Mutating a minibinder against a Chryseobacterium DUF4369 protein

The target is a DUF4369 domain-containing protein from Chryseobacterium.

Target sequence: MKKIILIFFLLMLTLGYAQKLPIFALRSEVGSYTQFGLRGLNKNHLYVILGASDPSPGSPSQYLMYIFTEKGDVSAYYKDGPLSSKIVELSQEDKKRLFNIIQSKKFKKFLKYNQADFELKDKNKNYPVLLDTTYSLTVIQNNKQNSYSYLSKKYLKSDHPRINKRMLKKYVTILDMFGEVKTNKSIEFP

Starting binder sequence: MSIKEEAQKILENPDYEEKLDKLAELIDKYDEAGGLTEEEEELVNFIRAMVMLLDVEAGRERLQ

This is the structural model for those sequences.
């Protein structure tokens, strides 16, 4: 008897939260190698994955994954080793801040860039590649993704010719928005 | 056996590809069942996150 009422409430909740989840025009990067496969994905979710990779041998990569649902909820997961995944608890305020980030004009505009936009003039190709910790951002929705990887914000003060400071500033702005969400597990961006 | 315990047992398998297949099957099982509580949805999303993060490591080994 009450199944119709329950289904109606569930539909109303789903419709309300679906209006909060923005839709992006994502694409895979050239080269077809993405670090995150599509196995087990829910195409109706938005995934935002932040990572830090130290070039030192044996150092594990760290990942912080946010899963945003059509219901307007977000959950967070942290990994700093092959089998060391943890649930990150989010307050309701944290969830609101995370949704504000993905709804922001800055975030939407940034997703129009790709990794190639971080490259500079051809004359700078002869300089050595900087070997340091890289910070990644991967955004997945509807089985498509954008992925970015670049150096830390400490290089905003560098005069190294391989650094695209304009793009680094845009990238750091995005990463810092997520860094303002204070949790017991976060990837610190120096 | 809870969803978390099922996933942890699968993760003991050293074969990364088999782990990913088994975890994806577990996700499909619960997605198809529907009617999950909020806590159950969180556990399924936890397993989803593990699959995606394990896929990163498997992808490094499987480069084509």
């Amino acid at each position: 008897m009450k199944k119709i009422i329950l289904i109606f409430f569930l539909l109303m909740l789903t419709l309300g939260y679906a209006q909060k989840l923005p839709i992006f025009a994502l694409r895979s990067e050239v080269g077809s190698y993405t670090q995150f496969g599509l196995r087990g994905l829910n195409k109706n979710h938005l995934y935002v994955i932040l990572g830090a990779s130290d070039p030192s041998p044996g150092s594990p990569s760290q990942y912080l994954m946010y899963i945003f649902t059509e219901k307007g909820d977000v959950s967070a997961y942290y990994k700093d080793g092959p089998l060391s995944s943890k649930i990150v608890e989010l307050s309701q305020e944290d969830k609101k801040r995370l949704f504000n980030i993905i709804q922001s004009k800055k975030f939407k505009k940034f997703l129009k860039y790709n990794q190639a936009d971080f490259e500079l003039k051809d004359k700078n190709k002869n300089y050595p590649v900087l070997l340091d910790t890289t910070y990644s951002l991967t955004v997945i929705q509807n089985n498509k993704q954008n992925s970015y990887s670049y150096l830390s914000k400490k290089y905003l003060k560098s005069d190294h010719p391989r650094i695209n400071k304009r793009m680094l500033k845009k990238y750091v702005t995005i990463l810092d928005m997520f860094g303002e969400v204070k949790t017991n597990k976060s990837i610190e961006f120096p | 056996m809870s969803i978390k315990e099922e996933a942890q047992k699968i993760l003991e398998n050293p074969d990364y590809e088999e782990k990913l297949d088994k975890l994806a099957e577990l996700i499909d099982k619960y997605d198809e069942a529907g009617g999950l509580t909020e806590e159950e949805e969180e556990l399924v999303n936890f397993i989803r996150a593990m699959v995606m993060l394990l896929d990163v490591e498997a992808g490094r080994e499987r480069l084509q």

All structures and binding effects here come from computation, and none has been measured.

Round 1 mutates the binder's phenylalanine 46 to valine, in its third helix. The starting design has no reliable placement on the target, so Phe46 has no assignable partners. The predicted binding outlook is negative. The variant also fails to settle, leaving no contacts to explain the drop, and the start remains the baseline.

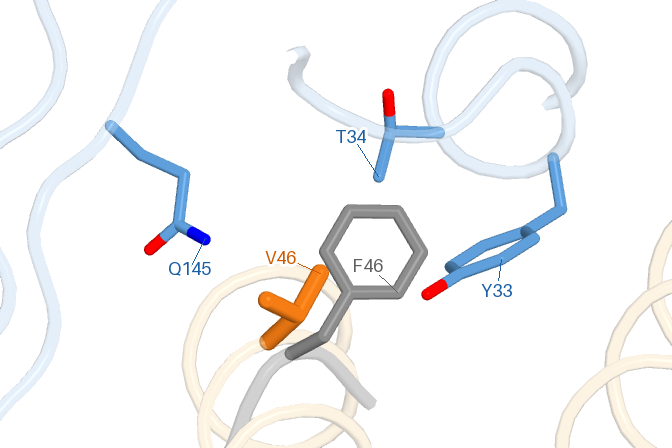
Phenylalanine 46 to valine near target Tyr33, Thr34 and Gln145, with the old binder laid onto the new pose, the old side chain gray, the new one orange and the target's residues blue. Only one of the repeated predictions is pictured each time, with dashes for its possible hydrogen bonds; only those that persist from model to model count as bonds in the text.

Round 2 changes neighboring asparagine 45 to glutamine, again without known partners. This variant is predicted to bind less avidly than the baseline and is dropped. The longer amide still yields no dependable pose.

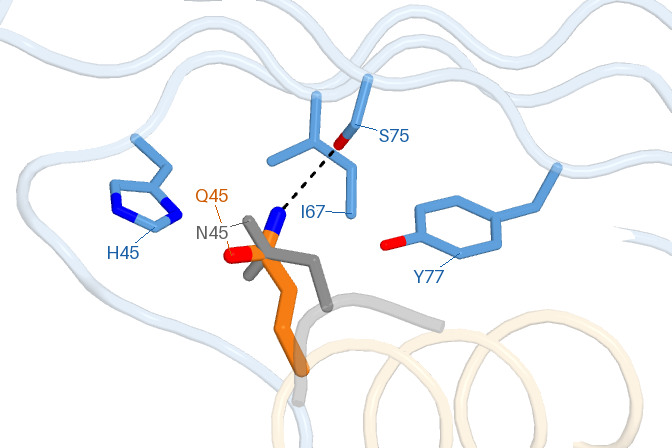
Asparagine 45 to glutamine, with target His45, Ile67, Ser75 and Tyr77.

Round 3 combines asparagine 45 to isoleucine with glycine 59 to asparagine, two third-helix residues with no established contacts. Predicted engagement intensifies greatly, and this becomes the baseline. A defined pose emerges, with Ile45 against target His45 and Ile67, while Asn59 touches target Gln35 and hydrogen-bonds to its backbone. A hydrophobic contact and a polar anchor may together position the helix, but their contributions cannot be separated.

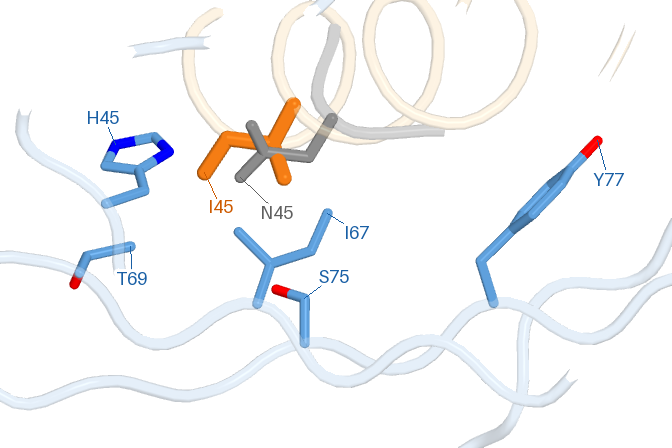
Asparagine 45 to isoleucine, with target His45, Ile67 and Tyr77.

Round 4 takes methionine 52 to isoleucine. Midway along the third helix, Met52 contacts target Phe36, Gly40, Leu41, Tyr47 and Met65, and shares a backbone hydrogen bond with target Gly37. The predicted outlook is positive, and Ile52 joins the baseline. It keeps target Leu41, Tyr47 and Met65 as the pose shifts. Binder Glu17 and Leu20 reach target Arg39, while binder Ala24 and Ile45 lose contacts. The compact, branched side chain may seat better on this hydrophobic patch.

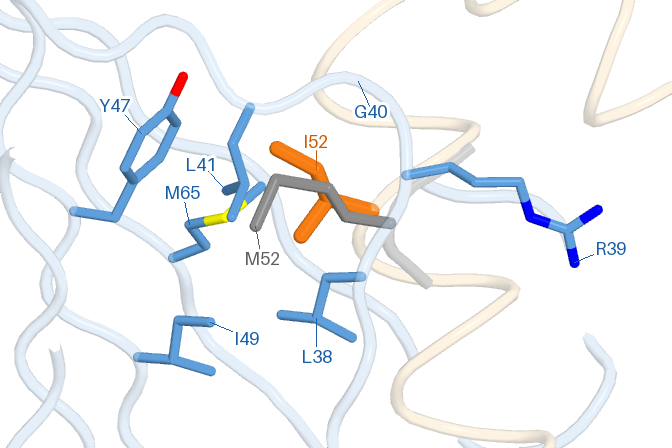
Methionine 52 to isoleucine, with target Leu41, Tyr47 and Met65.

Round 5 pairs aspartate 55 to asparagine with asparagine 59 to methionine. Asp55 rests on target Leu38, salt-bridges to target Arg39 and hydrogen-bonds to its backbone; Asn59 now only grazes the target's Gln35 to Leu38 stretch. The variant is expected to bind far less avidly and is discarded. Its placement becomes unreliable. Neutralizing Asp55 is the natural suspect, although Met59 could contribute.

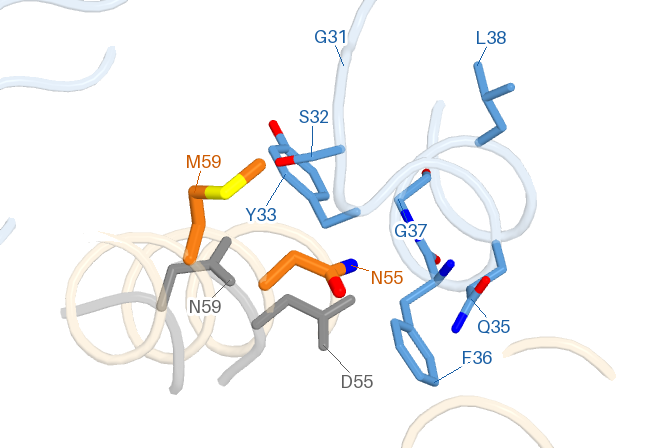
Aspartate 55 to asparagine and asparagine 59 to methionine, with target Gln35, Phe36, Gly37 and Leu38.

Round 6 changes aspartate 55 to glycine, at that same contact with target Leu38 and Arg39. Modelled engagement wanes sharply, so Asp55 stays. Gly55 only brushes target Gly37 and Leu38, and the binder shifts, pulling its Glu17 and Leu20 off target Arg39. Both replacements at 55 remove the carboxylate, suggesting that it anchors this loop; glycine may also loosen the helix.

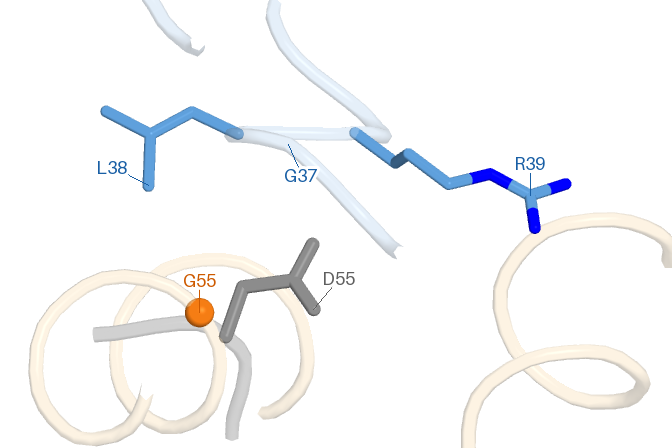
Aspartate 55 to glycine, with target Gly37, Leu38 and Arg39.

Round 7 turns glutamate 17 to leucine in the second helix, where Glu17 forms a salt bridge and a backbone hydrogen bond with target Arg39. The computed outlook is negative, and the baseline stands. Leu17 finds no lasting partner, and hydrogen bonds from binder Asp31 and Arg60 also disappear. Losing an acid beside the arginine probably accounts for some of the cost.

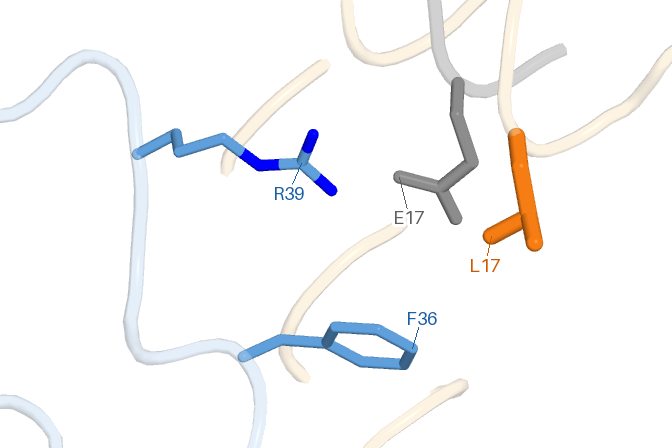
Glutamate 17 to leucine, with target Phe36 and Arg39.

Round 8 exchanges arginine 48 to lysine in the third helix. Arg48 hydrogen-bonds to the backbone of target Gly40 and lies against target Asn42 and Tyr47. The variant is predicted to bind much less avidly and is set aside. Lys48 merely touches target Gly40, and the shifted binder loses its Glu17 and Leu20 contacts with target Arg39. Since the charge is preserved, arginine's reach and flat, hydrogen-bonding guanidinium seem to be what matter.

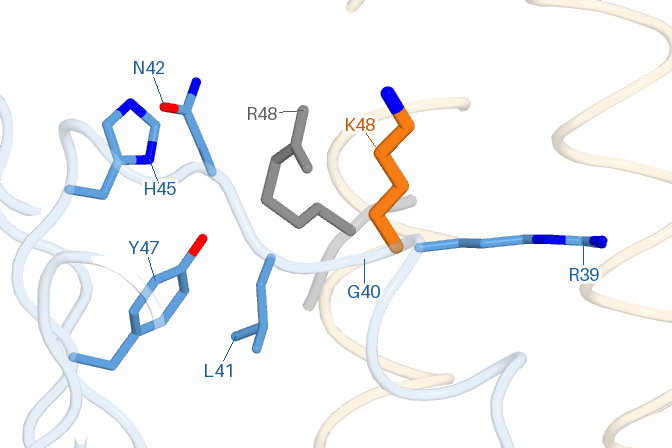
Arginine 48 to lysine, with target Gly40, Asn42 and Tyr47.

Round 9 mutates leucine 54 to glutamate, at a third-helix position that only skims target Lys79. Predicted engagement intensifies, and Glu54 is carried forward. It salt-bridges to target Lys79, hydrogen-bonds to the backbone of target Leu83, and lies against both and target Pro82. Binder Tyr16 and Lys19 also reach target Leu83, though some hydrogen bonds elsewhere lapse. The carboxylate apparently exploits polar partners that leucine cannot use.

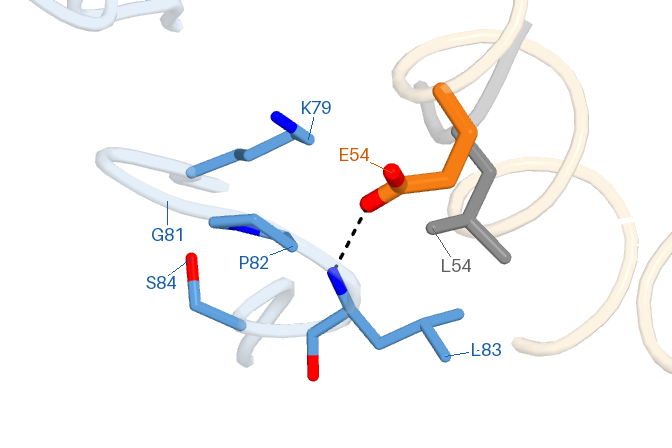
Leucine 54 to glutamate, with target Lys79, Pro82 and Leu83.

Round 10 shortens that residue, glutamate 54 to aspartate, amid its contacts with target Lys79, Pro82 and Leu83. The predicted outlook is neutral, and the baseline keeps Glu54. Asp54 preserves both the salt bridge and the backbone hydrogen bond, so the acidic group seems more important than its reach.

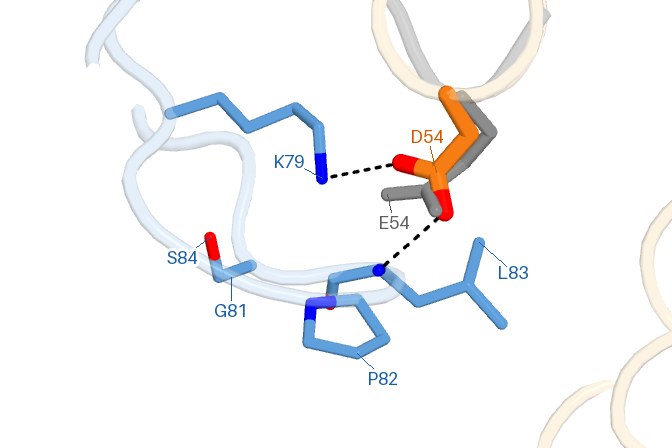
Glutamate 54 to aspartate, with target Lys79, Pro82 and Leu83.

Round 11 changes arginine 62 to lysine near the binder's C-terminus, where Arg62 leans on target Phe36. The variant is expected to bind about as well as the baseline and is not adopted. Lys62 touches target Thr34 instead, suggesting an undemanding peripheral contact.

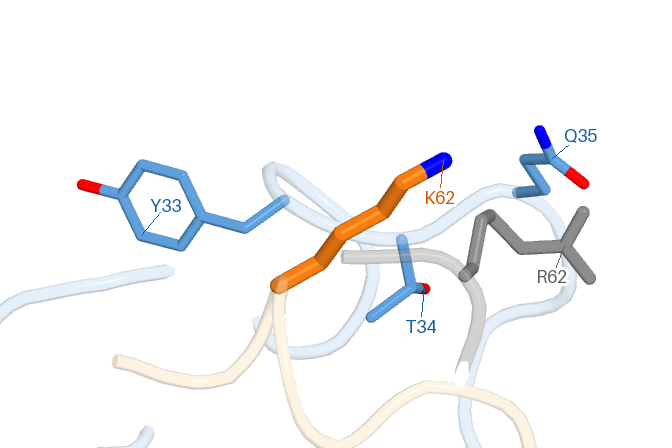
Arginine 62 to lysine, with the old binder laid onto the new pose beside target Tyr33, Thr34 and Gln35.

Round 12 combines arginine 48 to isoleucine with arginine 60 to methionine. Arg48 now contacts target Gly40, His45 and Tyr47, retaining its hydrogen bond, while Arg60 hydrogen-bonds to target Ser61. Computed engagement falls steeply, and neither mutation is kept. No trustworthy pose remains. Neither new side chain can replace those hydrogen bonds; the lysine result points toward position 48, without clearing position 60.

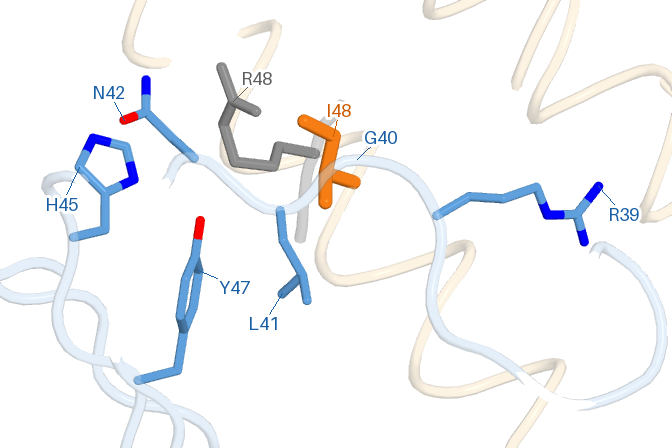
Arginine 48 to isoleucine, with the variant laid onto the earlier pose beside target Gly40, His45 and Tyr47.

Round 13 takes isoleucine 45 to glutamate. In this baseline, Ile45 rests on target Tyr77. The modelled outlook is negative, so isoleucine remains. Glu45 hardly reaches the ring, and binder Glu41 loses its salt bridge to target Lys71. Together with the earlier asparagine and glutamine designs, this suggests that the site prefers a nonpolar side chain.

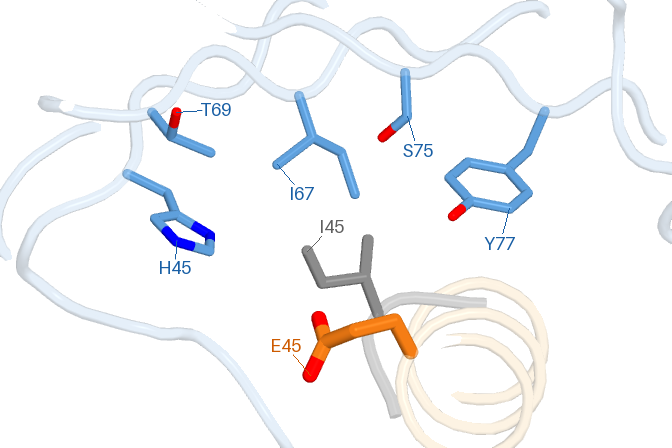
Isoleucine 45 to glutamate, with target His45, Ile67 and Tyr77.

Round 14 enlarges valine 51 to tyrosine, where the third helix meets target Arg39. The variant is predicted to bind far less avidly and is dropped. Tyr51 spreads across target Gly37, Arg39 and Gly40, but the pose moves: binder Tyr16 and Lys19 leave target Leu83, and binder Leu20 leaves target Arg39. The ring probably takes up too much room for the second helix to stay seated.

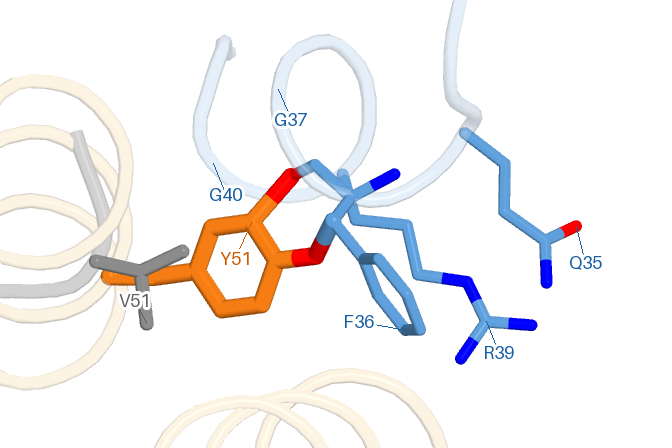
Valine 51 to tyrosine, with target Gly37, Arg39 and Gly40.

Round 15 pairs lysine 19 to leucine with arginine 48 to phenylalanine. Lys19 lies on target Leu83, and Arg48 holds target Gly40, His45 and Tyr47. Predicted engagement wanes severely, leaving the baseline in place. The variant has no dependable pose. Phenylalanine is flat like guanidinium but cannot donate its hydrogen bond, a plausible cause, though Leu19's share is unknown.

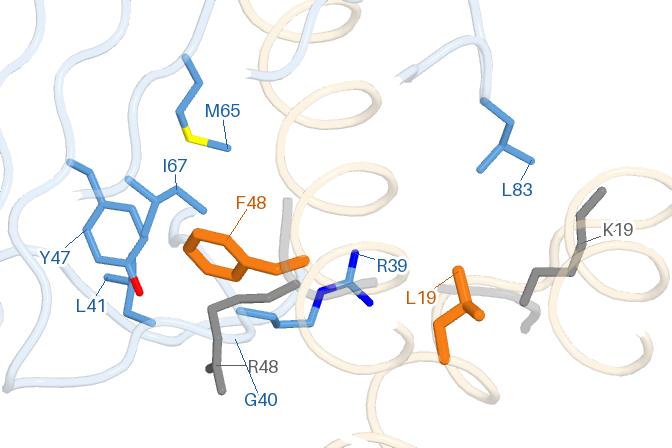
Arginine 48 to phenylalanine and lysine 19 to leucine, with the variant laid onto the earlier pose beside target Gly40, Tyr47 and Leu83.

Round 16 trims leucine 20 to alanine, where the second helix presses on target Arg39. The predicted outlook is strongly negative, and Leu20 is retained. Ala20 scarcely reaches the arginine, and binder Phe46 and Arg48 lose contacts with target Lys86 and His45, respectively. Leucine's bulk probably braces the arginine's side chain.

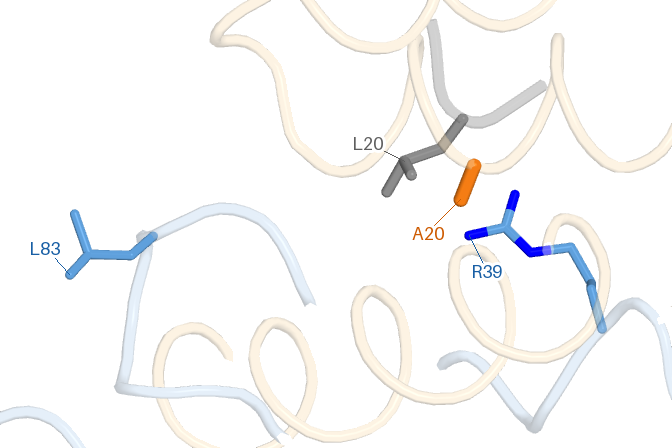
Leucine 20 to alanine, with target Arg39 and Leu83.

Round 17 combines leucine 20 to methionine with leucine 53 to tryptophan. Leu20 contacts target Arg39, while Leu53, in the third helix, sits on the target's strand residues Tyr63, Met65 and Lys79. The variant is expected to bind much less avidly and is not kept. Met20 still touches the arginine and Trp53 adds target Ile49, Tyr77 and Ser85, but binder Tyr16 and Lys19 come off target Leu83. Either mutation could be disturbing the fit.

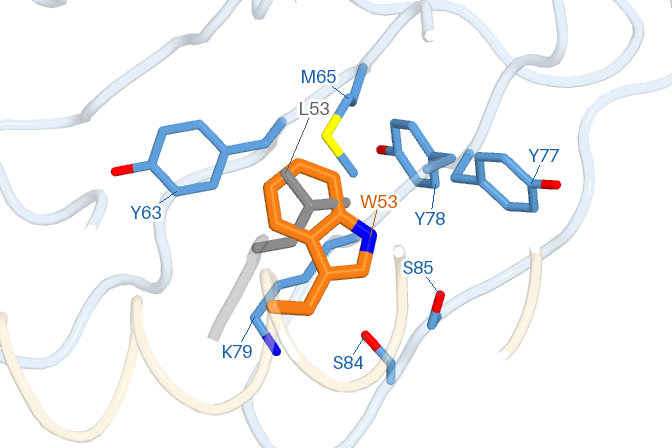
Leucine 53 to tryptophan, with target Tyr63, Met65, Tyr77 and Lys79.

Round 18 makes leucine 53 to tryptophan alone, at the same site on target Tyr63, Met65 and Lys79. Modelled engagement wanes, though less than with the pair, and Leu53 stays. The indole again spreads widely, while binder Phe46, Met50 and Glu54 lose packing against target Lys86, Ser85 and Lys79, respectively. It seems to crowd its neighbors out. The milder loss also implies that Met20 carries its own cost, so leucine's shape may matter there as well as its size.

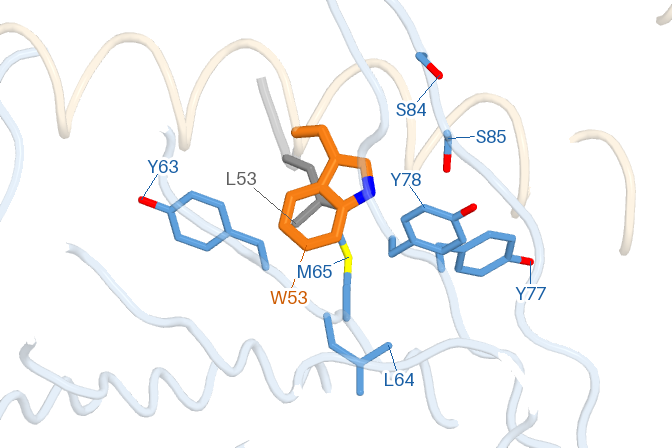
Leucine 53 to tryptophan, with target Tyr63, Met65, Tyr77 and Ser85.

The best design overall is the round 9 baseline, carrying Ile45, Ile52, Glu54 and Asn59. It has a confidently modelled interface and is predicted to bind far better than the start.

Final binder sequence: MSIKEEAQKILENPDYEEKLDKLAELIDKYDEAGGLTEEEEELVIFIRAMVILEDVEANRERLQ

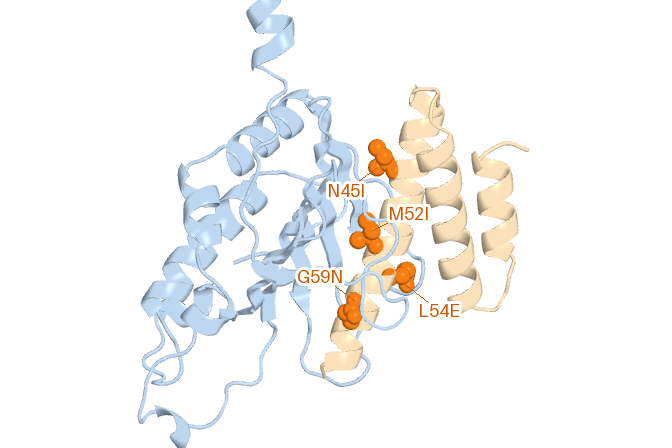
The final complex, with the target pale blue, the binder pale orange and the side chains that differ from the start as orange spheres.

The predictions favor a helix that lays moderately sized hydrophobic side chains on the target's strands: binder Ile45 on target Tyr77, Ile52 on target Leu41, Tyr47 and Met65, and Leu53 on target Tyr63, Met65 and Lys79. Binder Phe46 extends this surface to target Tyr77 and the loop from Ser85 to Ile87.

Around that core, they favor specific partners for the target's loops. Target Arg39 is best met by binder Asp55, Leu20 and a compact Val51, with further acidic support from the second helix (Glu17 in earlier baselines, Asp21 in the final model). Binder position 48 calls for arginine to reach the target's Gly40 backbone, and position 54 for either acid to engage target Lys79 and the Leu83 backbone. Position 62 accepts arginine or lysine.

The predictions disfavor polar side chains at binder position 45, losing the acid at 55, replacing Arg48 or Leu20, and large aromatics at 51 or 53, whose extra contacts come at the expense of others across the interface.